Interviewer: What surface does this binder cover?

Designer: A mostly helical face of an HPt domain-containing protein from Erysipelotrichales, where hydrophobic side chains lie among charged and polar ones. The binder is a 65-residue minibinder. All structures and binding outcomes here are computed, not measured.

Interviewer: The target sequence is: MMNVKECYEMFGGNYEEIMRLLMTEARVIKYLLKFRKDTCMQELTKALKEERYEDAFRYAHTLKGVSTNLMMERLVVSSCELTEALRHNETDVEDLYNNVKEDYDLIIEAIRCLEEE

The starting binder, our first baseline, is: MPSTRDQAREAAARLAAKIEALGPDSPDATILRWAREETLDIIASDATQEQLENVLEFARGVLNN

The predicted pose of the binder on its target:
């Protein structure tokens, strides 16, 4: 059985800060579920696969913005690195993308474990 | 002197303006829409002063990022 604190520990987030801002686990869960339903990561993957690098930049920048405001600190770092590479027109970004995917997948797995309660 | 609830209304208006400036299909508007929804929900409720202050801080954080 996983609670919100354990979810944030699993995916490398700042539980204390998100709880300070949102005050209740119910509100944190609401935004975690919104994050899970959002298609930004899928669109980033598709954009890179189709070599649409301007779109990939926008999606990576969005992941950075969302993760920053939800205190998902690992994803903030990896999405920032990918965003900056794409901002500078680097296209050999597979390792940076894989870091984003790893951090994203941890969040999705944590949310899955939270919901199975 | 604006109340915390009035300040939260102003923050929600600023969130709406940024969403409009970005366009409805912009992925960058995602966190702005989430913050605006939360702010409006708290404003409409019997929120405590602490709830109003915290949602205002959240909205302002989103506006400043």
């Amino acid at each position: 059985m996983m609670n919100v604190k354990e979810c944030y520990e699993m995916f490398g987030g700042n539980y204390e800060e998100i709880m300070r801002l949102l005050m209740t686990e119910a509100r944190v869960i609401k935004y975690l579920l919104k994050f899970r339903k959002d298609t930004c990561m899928q669109e980033l993957t598709k954009a890179l696969k189709e070599e649409r690098y301007e779109d990939a930049f926008r999606y990576a920048h969005t992941l950075k913005g969302v993760s920053t405001n939800l205190m998902m600190e690992r994803l903030v770092v990896s999405s920032c690195e990918l965003t900056e590479a794409l901002r500078h027109n680097e296209t050999d970004v597979e390792d940076l993308y894989n870091n984003v995917k790893e951090d994203y997948d941890l969040i999705i797995e944590a949310i899955r474990c939270l919901e199975e309660e | 002197m604006p109340s915390t609830r009035d300040q939260a209304r102003e923050a929600a208006a600023r969130l709406a303006a940024k969403i409009e400036a970005l366009g409805p299909d912009s992925p960058d508007a995602t966190i702005l829409r989430w913050a605006r929804e939360e702010t409006l929900d708290i404003i409409a409720s019997d929120a405590t002063q602490e709830q109003l202050e915290n949602v205002l801080e959240f909205a302002r954080g989103v506006l400043n990022n």

What happens to binding with E to V at position 50, a helix 3 residue resting against target M23?

Designer: It is predicted to stay level. Valine also touches M23, so the charge probably matters little here. The baseline stays.

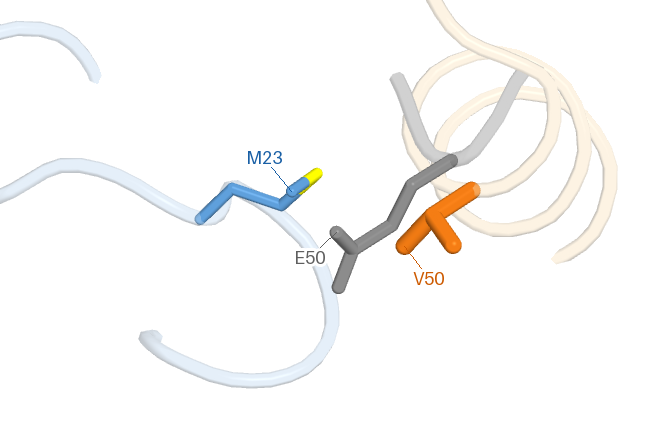
E to V at position 50 beside target M23, with the old side chain gray, the new one orange and target residues blue. Dashes in these pictures mark polar contacts in a single prediction; the text goes by what most predictions agree on, which may be fewer bonds.

Interviewer: In helix 2, binder I31 touches target N69. Does I to Y at position 31 improve or worsen binding?

Designer: Neither; the prediction is neutral. Tyrosine meets target Y31, K34, D38 and V66, hydrogen bonding to D38 and the F35 backbone. Binder P27 loses target Y59 and T62, which may cancel the gain. Isoleucine stays.

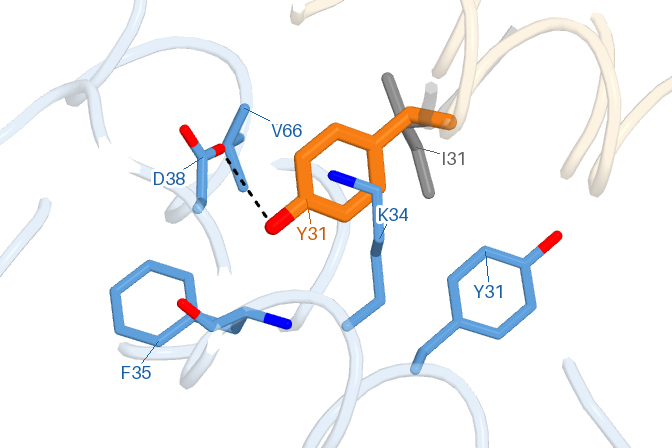
I to Y at position 31 near target Y31, K34, F35, D38 and V66, with the old binder laid onto the new pose.

Interviewer: Is the interaction reinforced by I to D at position 31, putting a charge where isoleucine meets target N69?

Designer: No, it is expected to stay as is, so the change is dropped. Aspartate lies against target G65 and V66. Binder D28 trades hydrogen bonds to target H61 and T62 for a salt bridge with R58, perhaps an even exchange.

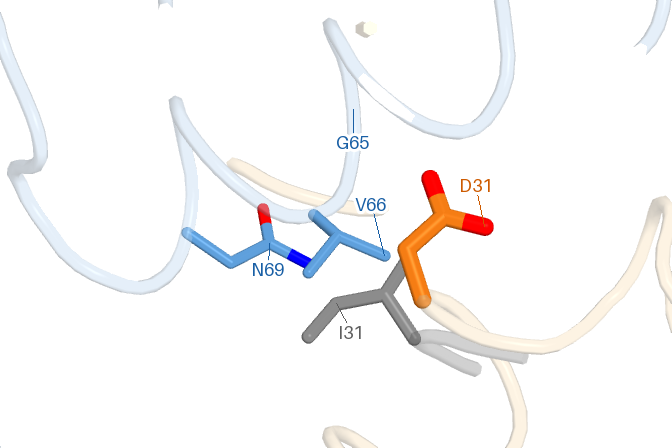
I to D at position 31, with target G65, V66 and N69.

Interviewer: Back at the glutamate touching target M23, would E to I at position 50 outcompete the baseline?

Designer: Plausibly not; they are modelled as evenly matched. Isoleucine only grazes M23, and binder Q51 loses its contact there, suggesting that this edge contributes little. Glutamate stays.

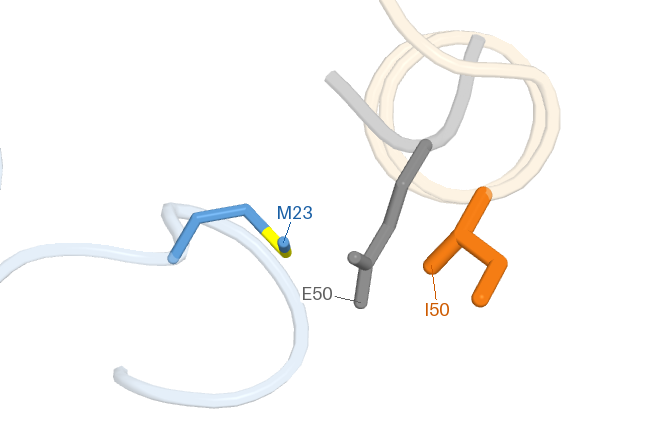
E to I at position 50, beside target M23.

Interviewer: Binder E38, in helix 2, forms salt bridges with target R27 and K30, and touches and hydrogen bonds to Y31. What happens with E to R at position 38?

Designer: Predicted binding deteriorates, and the variant cannot be placed reliably on the target. The likely cause is a positive charge facing positive neighbours. The change is dropped.

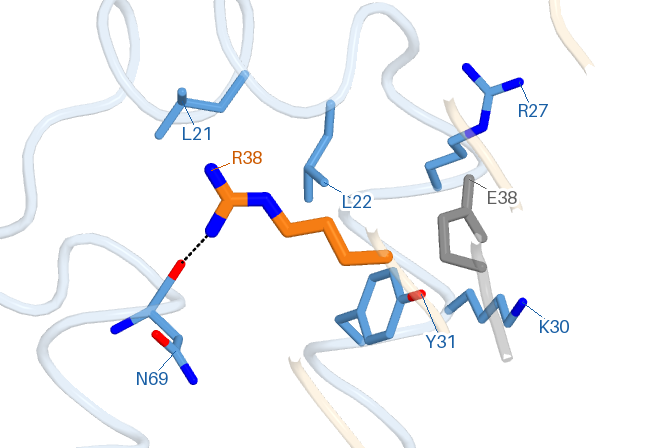
E to R at position 38, with target L21, L22, R27, K30, Y31 and N69.

Interviewer: Does I to F at position 31, replacing the isoleucine against target N69, improve or worsen binding?

Designer: It improves predicted binding, and this variant becomes the baseline. Phenylalanine keeps N69 and adds target Y31, V66 and L70, while binder F58 gains target L21. The plain ring probably suits this hydrophobic patch. Tyrosine, with its extra hydroxyl, settles toward target D38 instead, and neither it nor aspartate reaches L70.

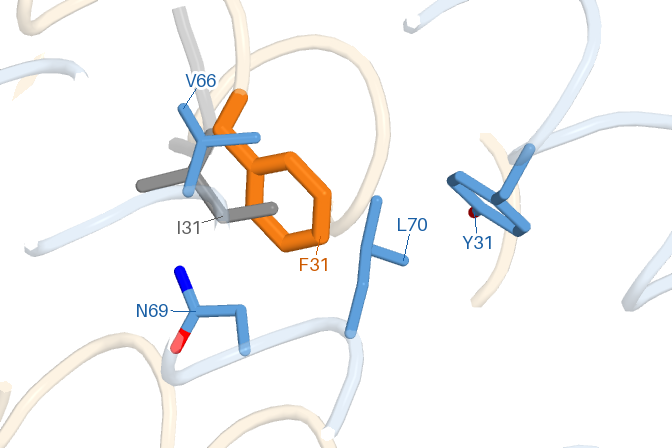
I to F at position 31, among target Y31, V66, N69 and L70.

Interviewer: Binder D28, in helix 2, now hydrogen bonds to target T62. Is the interaction reinforced by D to S at position 28?

Designer: No, the prediction leaves it as is. Serine also bonds to T62, so a hydroxyl seems able to stand in for the carboxylate. The baseline keeps aspartate.

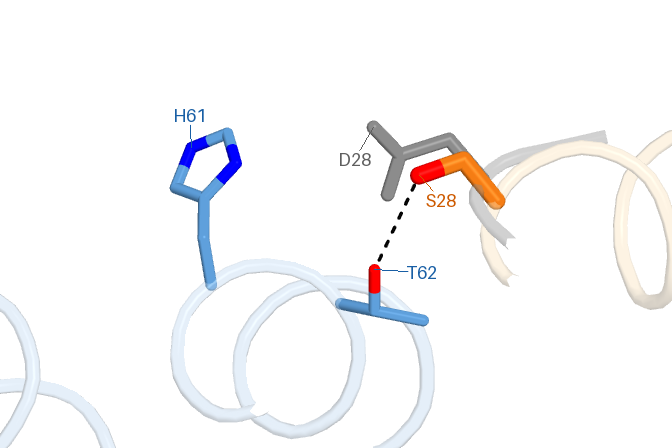
D to S at position 28, beside target H61 and T62.

Interviewer: In this baseline, binder E38 touches target R27 and Y31 and pairs with the charges of R27 and K30. Would E to R at position 38 outcompete it?

Designer: No, it is predicted to lose, so glutamate stays. The binder shifts, with arginine lying against target L21 and L22 and hydrogen bonding to N69. Binder F31 loses target Y31 and L70. Charge repulsion may be what displaces it.

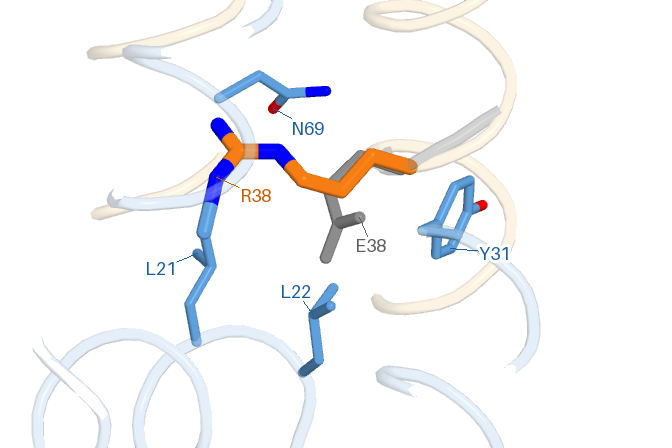
E to R at position 38 near target L21, L22, Y31 and N69, with the old binder laid onto the new pose.

Interviewer: What happens when that salt-bridging glutamate becomes neutral, with E to N at position 38?

Designer: Binding is expected to deteriorate, and the change is dropped. Asparagine hydrogen bonds to target R27 but cannot form salt bridges. Together with the arginine variants, this suggests that the site needs negative charge, and perhaps glutamate's reach.

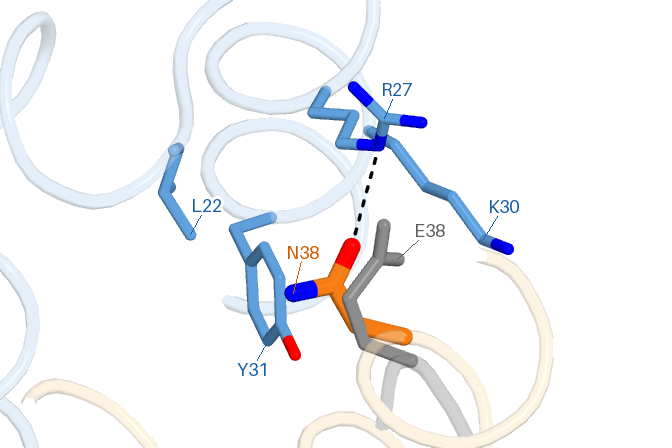
E to N at position 38, with target L22, R27, K30 and Y31.

Interviewer: Binder N54, in helix 3, touches target L21 and M23 and hydrogen bonds to the R20 backbone. Does N to W at position 54 improve or worsen binding?

Designer: It improves computed binding and is carried forward. Tryptophan bonds to the backbone of target L21 and spreads over L22, M23 and R27. That broader coverage may outweigh the loss of the salt bridge between binder E38 and target R27.

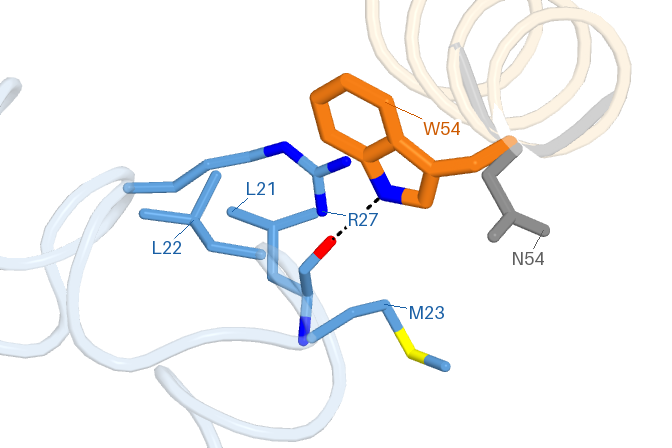
N to W at position 54 near target L21, L22, M23 and R27, with the old binder laid onto the new pose.

Interviewer: Binder D28 now hydrogen bonds to target H61 and T62, and has a backbone bond to T62. Is the interaction reinforced by D to S at position 28 here?

Designer: Yes, it is predicted to be reinforced, and serine joins the baseline. Only the backbone bond to T62 remains, so the contacts don't explain the gain. The same change looks neutral with asparagine at position 54, which shows how an outcome can depend on the rest of the binder.

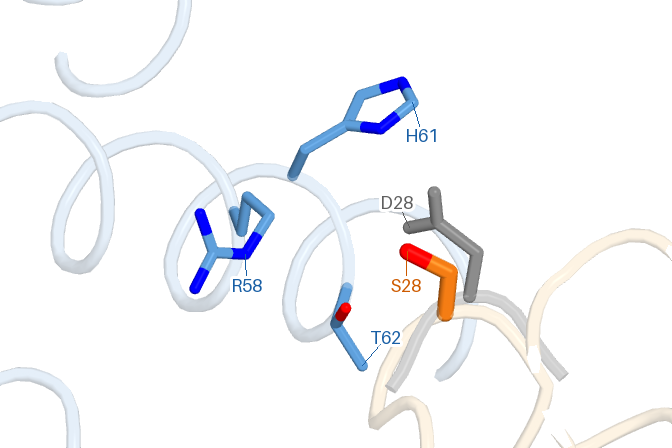
D to S at position 28, with target R58, H61 and T62.

Interviewer: Binder W34, in helix 2, lies against target Y31, K34, F35, D38 and V66. Would W to G at position 34 outcompete the baseline?

Designer: No, it is predicted to lose by a wide margin, and no dependable binding arrangement emerges. Glycine removes the whole ring, probably leaving that surface uncovered, and its flexibility may also loosen the helix. Tryptophan stays.

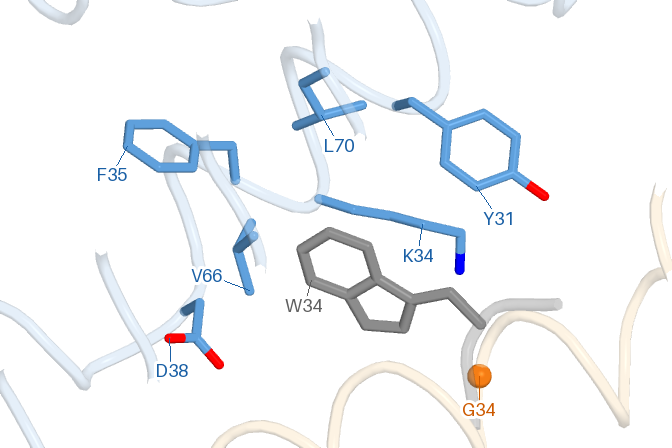
W to G at position 34 near target Y31, K34, F35, D38 and V66, with the variant laid onto the earlier design's pose.

Interviewer: Binder W54 covers target L22, M23 and R27 and bonds to the L21 backbone. What happens with W to H at position 54?

Designer: Modelled binding deteriorates sharply, so the baseline stands. Histidine touches target R20 and M23 and bonds to the R20 backbone, much as asparagine does. Binder E38 regains its bridge to target R27, but binder T30 and W34 lose target V66. Position 54 no longer reaches R27, which may be part of the cost.

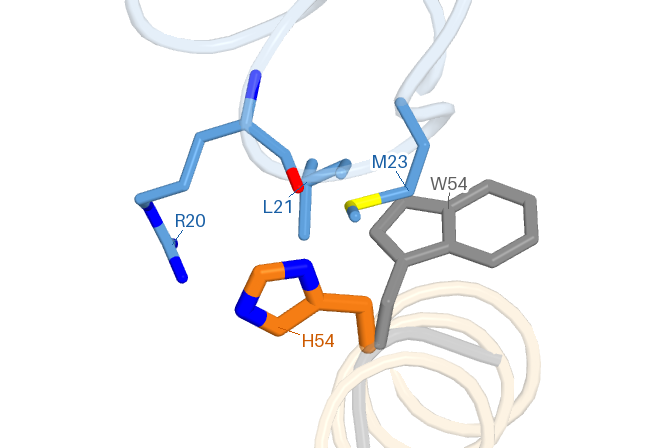
W to H at position 54 near target R20, L21 and M23, with the old binder laid onto the new pose.

Interviewer: Take that same tryptophan over target L22, M23 and R27. Does W to E at position 54 improve or worsen binding?

Designer: It improves binding in the prediction, giving a new baseline. Glutamate keeps M23 and forms a salt bridge with R27. Binder F31 gains target L21 and L22, while binder P27 moves from target Y59 and T62 to H61. Engaging R27 seems to matter more than bulk: tryptophan and glutamate do so, whereas asparagine and histidine don't.

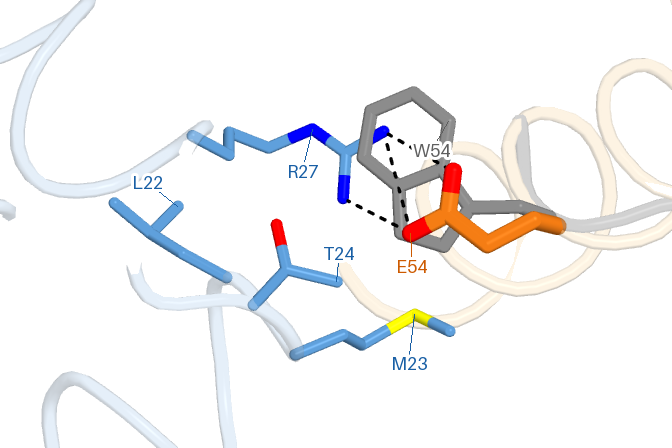
W to E at position 54 near target L22, M23, T24 and R27, with the old binder laid onto the new pose.

Interviewer: Binder F31 now nestles among target L21, L22, Y31, N69 and L70. Is the interaction reinforced by F to Q at position 31?

Designer: No, it is predicted to be severely undermined. The binder sits differently, with glutamine hydrogen bonding to target N69 and the G65 backbone. Those bonds apparently cannot replace a ring's contacts with the leucines and Y31. Phenylalanine stays.

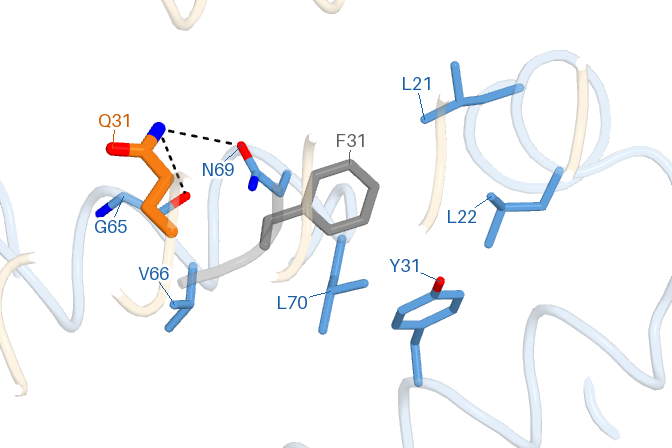
F to Q at position 31, with target L21, L22, Y31, G65, N69 and L70.

Interviewer: Binder P27, in the loop before helix 2, touches target H61. Would P to A at position 27 outcompete the baseline?

Designer: Plausibly not; their predicted binding is about equal. Alanine keeps the H61 contact, so proline's ring seems dispensable. The baseline is unchanged.

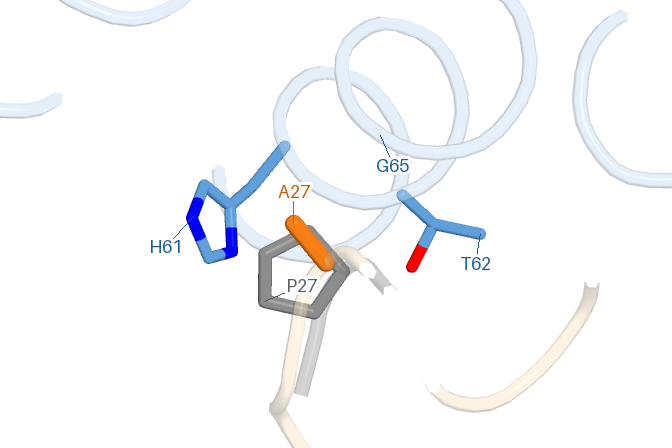
P to A at position 27, beside target H61, T62 and G65.

Interviewer: Which design comes out best overall?

Designer: The one with D to S at position 28, I to F at position 31 and N to E at position 54, reached by way of tryptophan. Its predicted binding is far better than the starting binder's, and its interface is modelled with confidence.

Its sequence is: MPSTRDQAREAAARLAAKIEALGPDSPSATFLRWAREETLDIIASDATQEQLEEVLEFARGVLNN

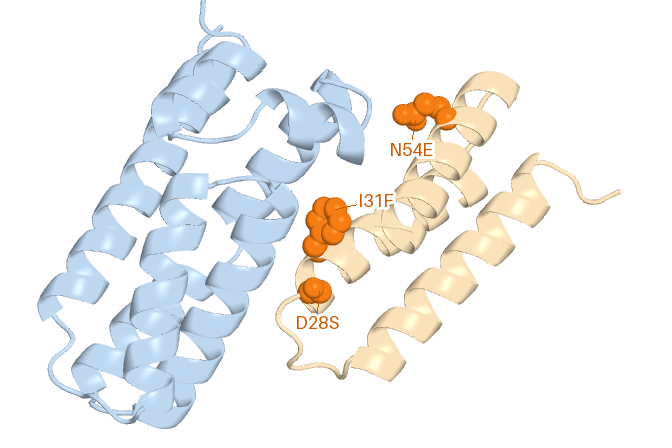
The whole final complex, with the target pale blue, the binder pale orange and side chains that differ from the start as orange spheres.

Interviewer: So what does this target want from a binder?

Designer: The predictions favor an aromatic centre flanked by acids. On helix 2, that means phenylalanine at position 31 against the target's leucines and Y31, and tryptophan at position 34 over target Y31, F35 and V66. They favor glutamate at position 38, facing target R27 and K30, and at position 54 on helix 3, also facing R27. Binder E37 pairs with target K34, though no variant tests it.

Serine at position 28 is favored in only one setting, and the changes tried at positions 27 and 50 make little difference. The predictions argue against glutamine at position 31, glycine at position 34, arginine or asparagine at position 38, and histidine at position 54.